The target was large ribosomal subunit protein bL21 from unclassified Candidatus Eisenbacteria.

Target sequence: MYAIVNINGIQTQVTLDAVLEVPRLKGEPGQSLTFDQVLLVSKGDTVAIGQPYVKGASLTAEVVDHLRGPKLRIFKFKRRREYRRRRGHRDERTRLRVTAIQV

Starting nanobody, numbered sequentially rather than by an antibody scheme: QWQLVESGGGLVQAGGSLRLSCTASGFTVSTYLVGWYRQTAGNEREWVAFIFASGLTVYADSVKGRFTISRDNAKNTVYLQMNSLKPEDTAVYYCAAAGYERRLLSWGQGTPVTVSS

Backbone model:
């Protein structure tokens, strides 16, 4: 059984107990999050298909941790006016463990 | 009776392109979900791309940016344009269709695609 779920703008295939890596979400490790933008659920020979989301379907996942990209060299911030770079702020990810797929 | 007939598969070199076609009969492609799955030997079928009745398209991460699903309602046909093909794309490609919510997928017979290095 699997689902295709829109998580933070990314269409992701998910299964029970899978660990997903998605763009950073708010939540503390151990916190359960629910996602209702389920595009499709496949269970055996049966497929529930959304318009574009399957009504009543949801994914429940537990936050495992948050991953951060490499630290940027901040030496440049020290020597001039505020040096604003988006790259360091955009490398963050969240790992989620799928705990339930409800249909 | 719903029928889905795939065509356009074949042998292609890595980096090449193919366009798969799926012509439907017994239903209108604009009414239902239509899409593509693929299957390699010894593995389960995996989804590749869907086009919803609304025109919304979704893609598996492994093909995003390389494959484009589209449809021609006048020909009752759905296409999969496959560009920048890799040996990993070698599979039997299946057209599939289903109505909304809790319908069994109807499958075509499959069209084999081989991408040689």
């Amino acid at each position: 059984m699997y689902a295709i779920v829109n998580i933070n703008g990314i269409q992701t295939q998910v299964t029970l107990d899978a660990v997903l890596e998605v763009p950073r979400l708010k939540g503390e490790p151990g916190q359960s999050l629910t996602f209702d933008q389920v595009l499709l659920v496949s269970k055996g020979d049966t497929v529930a298909i959304g318009q574009p989301y399957v009504k009543g379907a949801s994914l429940t996942a537990e936050v495992v941790d948050h991953l951060r990209g490499p630290k940027l060299r901040i030496f440049k911030f020290k020597r001039r006016r505020e040096y604003r770079r988006r790259r360091g702020h955009r490398d963050e990810r969240t790992r989620l463990r799928v705990t339930a797929i409800q249909v | 009776q719903w029928q889905l007939v795939e065509s356009g598969g074949g042998l292609v070199q890595a980096g090449g392109s193919l366009r798969l076609s799926c012509t439907a009969s017994g239903f209108t492609v604009s009414t239902y979900l239509v899409g593509w799955y693929r299957q390699t030997a010894g593995n389960e079928r995996e989804w590749v791309a869907f086009i919803f009745a609304s025109g919304l398209t979704v893609y598996a991460d492994s093909v995003k940016g390389r494959f484009t699903i589209s449809r021609d309602n006048a020909k009752n046909t759905v296409y999969l344009q496959m560009n920048s093909l890799k040996p990993e794309d070698t599979a039997v490609y299946y057209c599939a269709a289903a109505g909304y919510e809790r319908r069994l997928l109807s499958w075509g017979q499959g069209t084999p695609v081989t991408v040689s290095s």

All structures and outcomes here came from computational prediction, and nothing was measured in a lab.

The first round made L33→F in the binder's CDR1 and gave a far better predicted binder. Leucine had rested on target I49 alone, whereas phenylalanine reached both I49 and L40. These are nonpolar strand residues, and the larger ring probably covered more of the surface they form together. The mutation was carried forward as the running best.

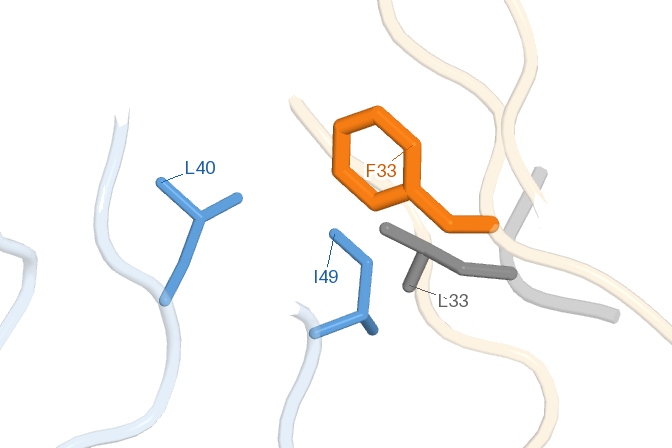
L33→F beside target L40 and I49, with the old side chain gray, the new one orange and target residues blue. Each close-up shows one of several predicted models, with close polar atoms joined by dashes; the text follows the consensus of the predictions, so the two can differ.

G99→N, in CDR3, left predicted binding about the same in round two. Glycine had made no consistent contact, and asparagine only grazed target I49, apparently finding no partner for its amide. The running best kept G99.

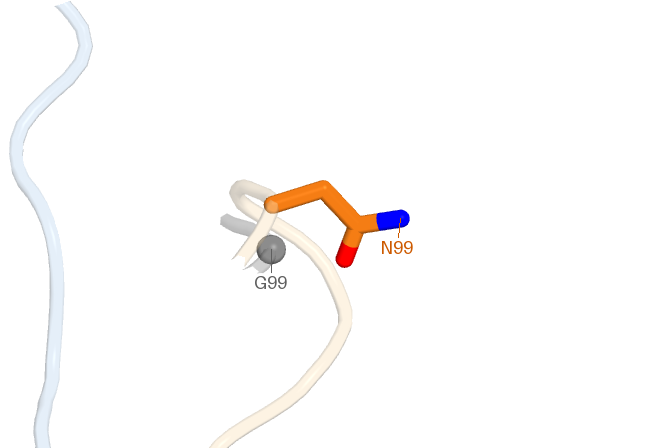
G99→N, with no target residue near enough to be drawn.

Round three tried A98→G, also in CDR3, which was predicted to be harmless but no help. A faint contact with target V47 gave way to an equally faint one with I49, suggesting that the alanine methyl group contributed little. The mutation was not kept.

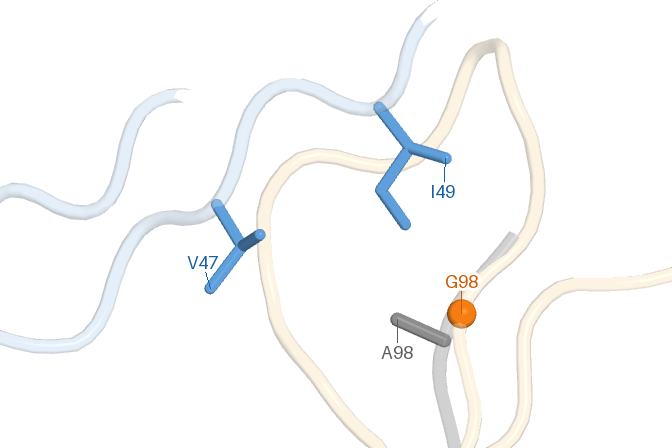
A98→G with target V47 and I49.

In round four, V58→T in CDR2 was expected to reduce affinity. Valine had packed against target Q11, while threonine only brushed Q11 and I4. The two side chains have similar shapes, so replacing a methyl with a hydroxyl probably cost useful nonpolar contact. Binder Y100 gained a contact with target G50, but that did not make up the difference, and V58 stayed.

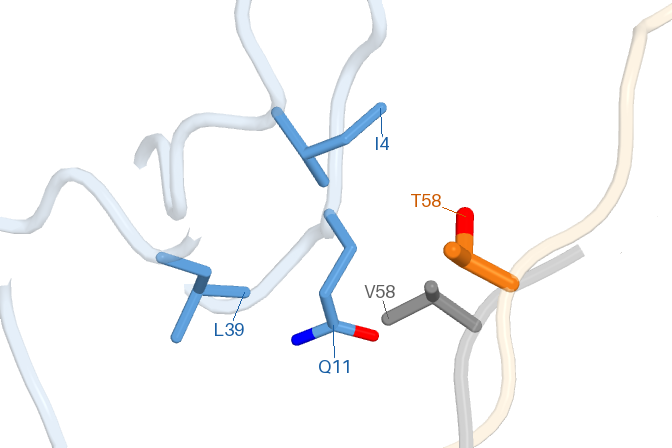
V58→T with target I4, Q11 and L39.

R102→V in CDR3 made no appreciable difference to predicted binding in round five. Both residues lay at the fringe of target V47, and neither the length nor the charge of arginine seemed to matter there. The running best was unchanged.

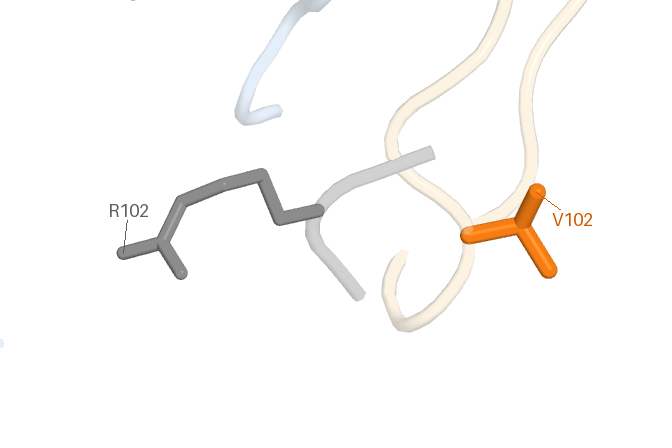
R102→V, with the old binder overlaid on the new pose and no target residue close enough to be drawn.

Round six made V58→L, and predicted affinity held level. Leucine kept the contact with target Q11 and also reached I4 and L39, but the wider contact brought no evident gain. Together with the threonine result, this suggested that nonpolar character mattered more than size at this position. Valine was retained.

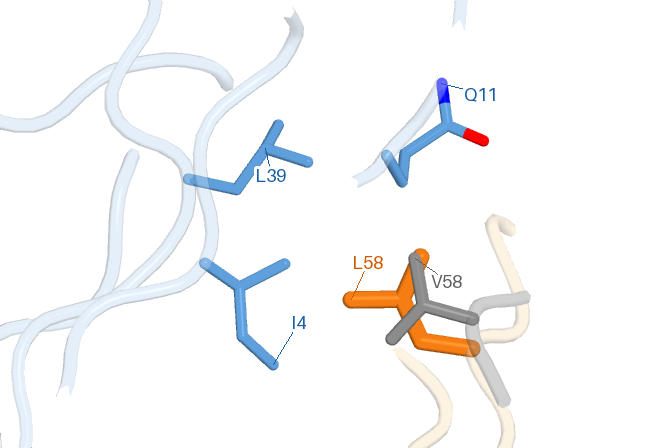
V58→L with target I4, Q11 and L39.

A98→V, in round seven, was predicted to be neutral. Where alanine had skimmed target V47, valine settled against I49, and binder R103 picked up a contact with target T46. Glycine, alanine and valine thus fared alike despite their different contacts, marking a position tolerant of small side chains. A98 remained.

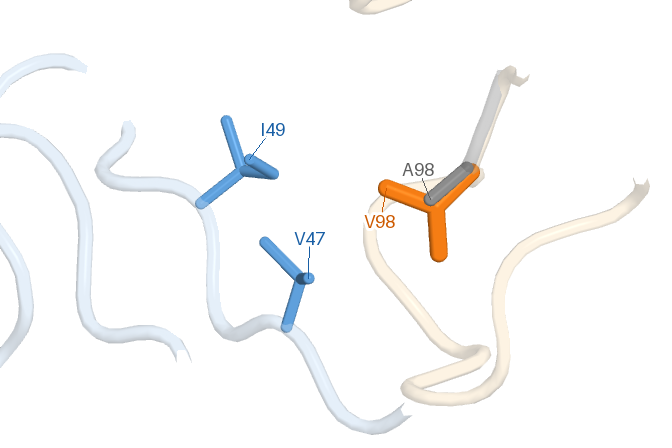
A98→V with target V47 and I49.

Round eight introduced L104→K in CDR3, and predicted binding was stronger. Leucine had lain against D45, an acidic loop residue of the target, while lysine made only light contact with D45 and T46. No salt bridge was seen, but a positive charge near the carboxylate plausibly suited this spot better than a hydrocarbon pressed against it. K104 joined F33 in the running best.

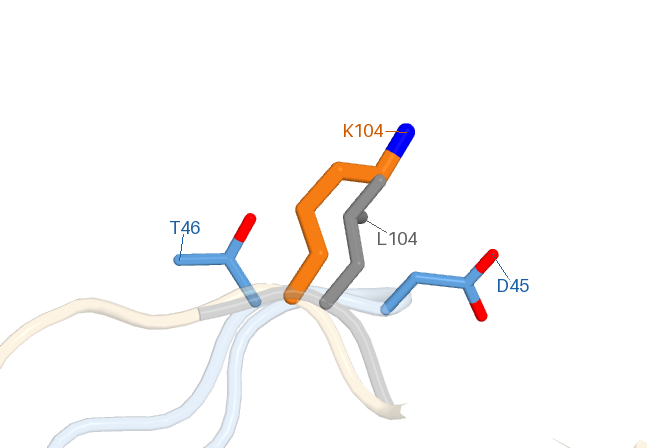
L104→K with target D45 and T46.

The neighbouring mutation L105→R, in round nine, was expected to enhance affinity. Leucine had packed against target V47 and formed a backbone-to-backbone hydrogen bond with D45. Arginine gave up that bond, kept the V47 contact and hydrogen-bonded to target S42. Its long aliphatic stem and polar tip probably let it serve a nonpolar residue and a hydroxyl at once. The running best now carried F33, K104 and R105.

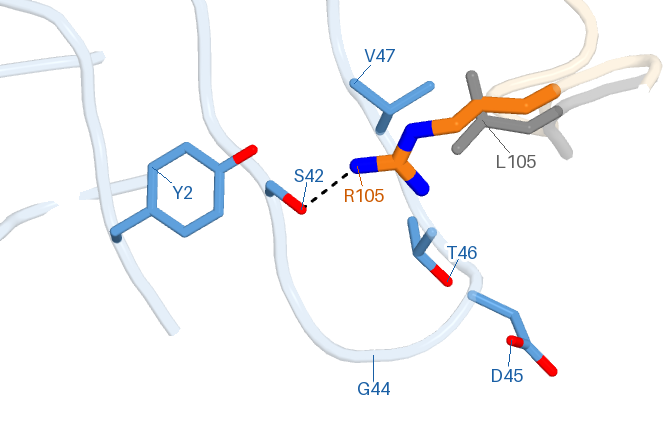
L105→R among target Y2, S42, G44, D45, T46 and V47.

In round ten, R103→M in CDR3 produced a poorer predicted binder. Both residues made the same backbone-to-backbone hydrogen bond with target V47, so the contacts did not explain the loss. R103 was kept.

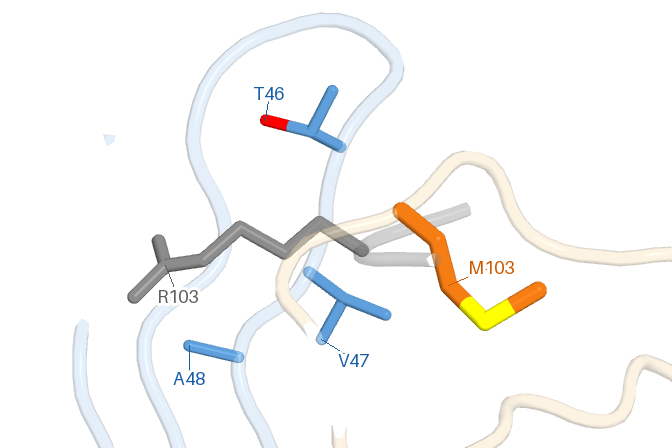
R103→M with target T46, V47 and A48.

Round eleven tried R105→Q, and predicted binding was much weaker. Glutamine still lay against target V47, but the hydrogen bond to S42 was gone. Polarity alone was evidently not enough, perhaps because glutamine lacks both the reach and the charge of arginine. The mutation was dropped.

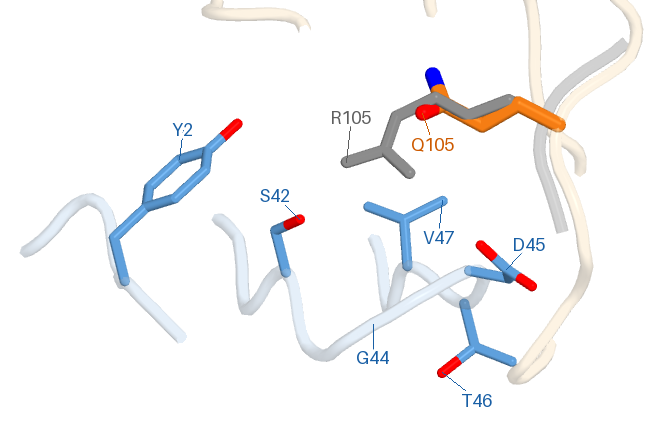
R105→Q among target Y2, S42, G44, D45, T46 and V47.

R105→F, in round twelve, was predicted to be very harmful. The variant could not be placed on the target with confidence, so its contacts could not be compared with those of arginine at target S42 and V47. A phenyl ring cannot replace the side-chain hydrogen bonding of arginine, though that explanation rested on chemistry alone. The running best stood.

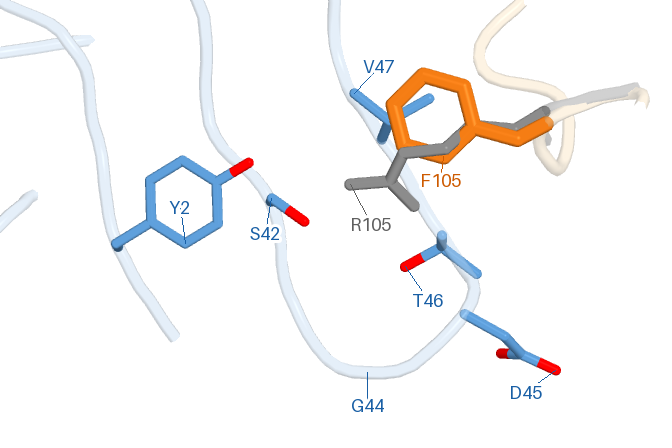
R105→F with target Y2, S42, G44, D45, T46 and V47.

Round thirteen made R105→I, which was expected to reduce affinity sharply. Isoleucine packed against target D45, T46 and V47 and restored the backbone bond to D45 that leucine had made. However, the bond to target S42 disappeared, as did the contact between binder L56 and target Q11. Of the residues tried here, only arginine was seen to engage S42 and only arginine was positive, and extra packing appeared to be no substitute. R105 stayed.

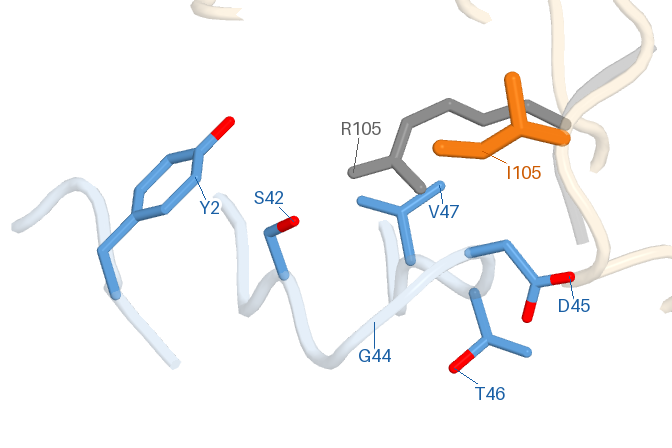
R105→I among target Y2, S42, G44, D45, T46 and V47.

With K104→E in round fourteen, predicted binding weakened. Lysine had lightly touched target D45 and V47 in the running best, whereas glutamate pressed against D45 and brought two negative charges together. Repulsion was the likely cause, consistent with lysine also having outperformed neutral leucine. K104 was retained.

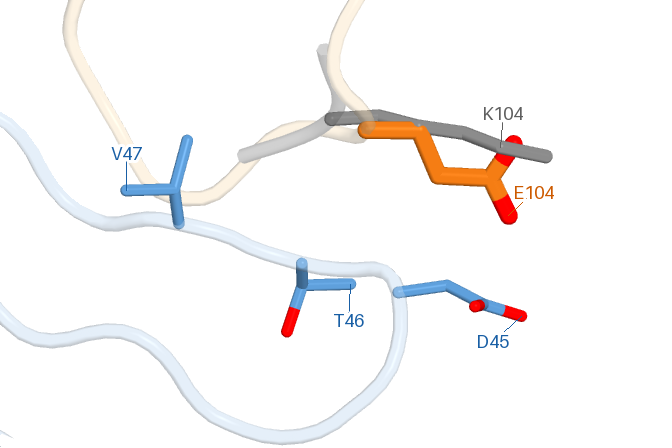
K104→E with target D45, T46 and V47.

In round fifteen, F52→Q in CDR2 gave a far poorer predicted binder. The ring had covered target L39, L40 and I49, while glutamine instead hydrogen-bonded to the backbone of target G50 and P52. Elsewhere, binder W47 lost its packing against target Y2 and its hydrogen bond to Q13, and binder L56 lost its contact with target Q11. The phenylalanine seemed both to bury a hydrophobic patch and to help seat the surrounding interface, and it was kept.

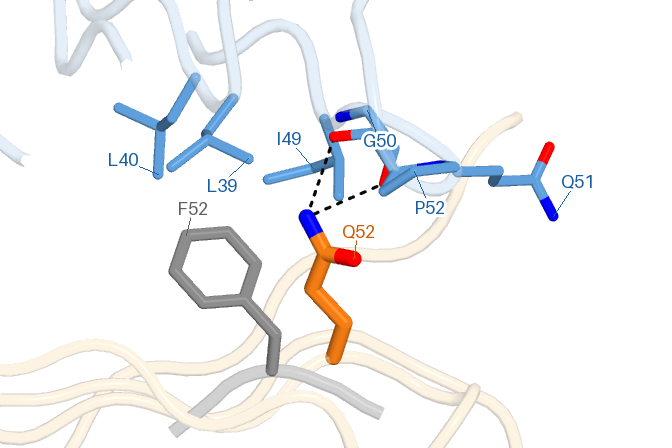
F52→Q with target L39, L40, I49, G50, Q51 and P52.

R103→Y was predicted to be harmful in round sixteen. The backbone bond to target V47 survived, although binder L56 no longer packed against target Q11. As with methionine, the contacts at the mutated position offered no explanation. Both replacements removed a positive charge from the loop facing target D45, so a longer-range electrostatic effect was possible but unproven. Arginine remained.

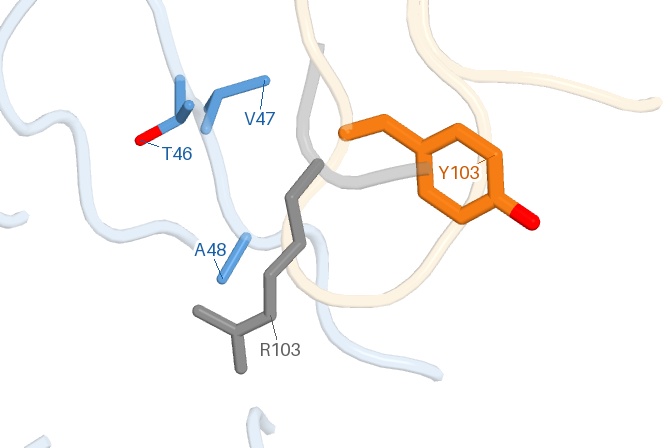
R103→Y with target T46, V47 and A48.

Round seventeen made Y100→F in CDR3, and predicted binding was far weaker. Phenylalanine packed against target I49 and Q51 just as tyrosine had. The only chemical difference was the hydroxyl, for which no hydrogen bond to the target had been seen, so the contacts left this large loss unexplained. Y100 was kept.

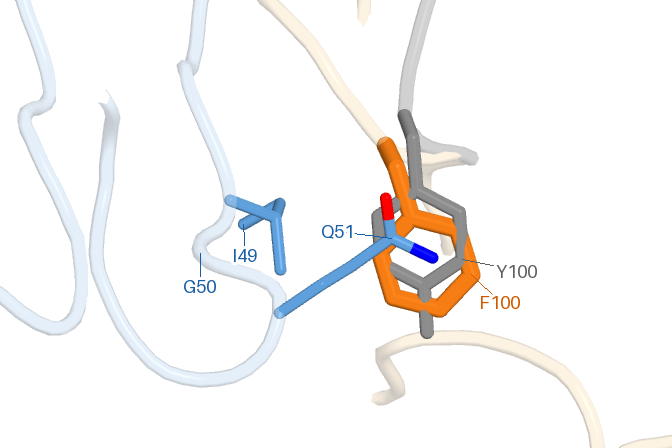
Y100→F with target I49, G50 and Q51.

The best design overall was the one reached in round nine, combining L33→F, L104→K and L105→R. It was a far better predicted binder than the starting nanobody, and its interface was modelled with confidence.

Final sequence: QWQLVESGGGLVQAGGSLRLSCTASGFTVSTYFVGWYRQTAGNEREWVAFIFASGLTVYADSVKGRFTISRDNAKNTVYLQMNSLKPEDTAVYYCAAAGYERRKRSWGQGTPVTVSS

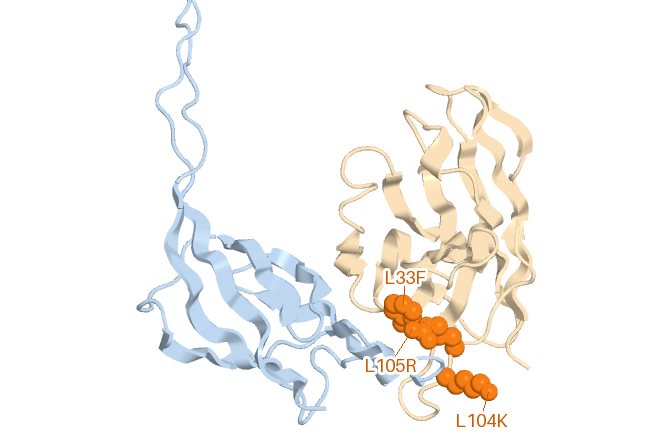
The whole final complex, with the target pale blue, the binder pale orange and the side chains that differ from the start as orange spheres.

Taken together, the predictions favored aromatic cover for the target's hydrophobic patch of L39, L40 and I49, supplied by phenylalanine at binder positions 33 and 52. Binder W47, F50 and L56 extended the interface across target Y2, I4, Q11, Q13, L39 and L40, although none of the three was mutated. Binder position 58 did best with a nonpolar side chain, either valine or leucine, and position 100 strongly preferred tyrosine to phenylalanine against target I49 and Q51.

Along the target stretch from S42 to V47, the predictions favored a positively charged run in the binder's CDR3. That meant arginine at 103, with its backbone paired to target V47, lysine at 104 near target D45, and above all arginine at 105, bonding to target S42 while resting on V47. Binder positions 98, 99 and 102 accepted the mutations tried without gaining from them. The changes to avoid, on predicted affinity, were polar replacements at binder positions 52 and 58, an acidic residue beside target D45, removal of the binder's Y100 hydroxyl, and loss of its arginine at 103 or 105.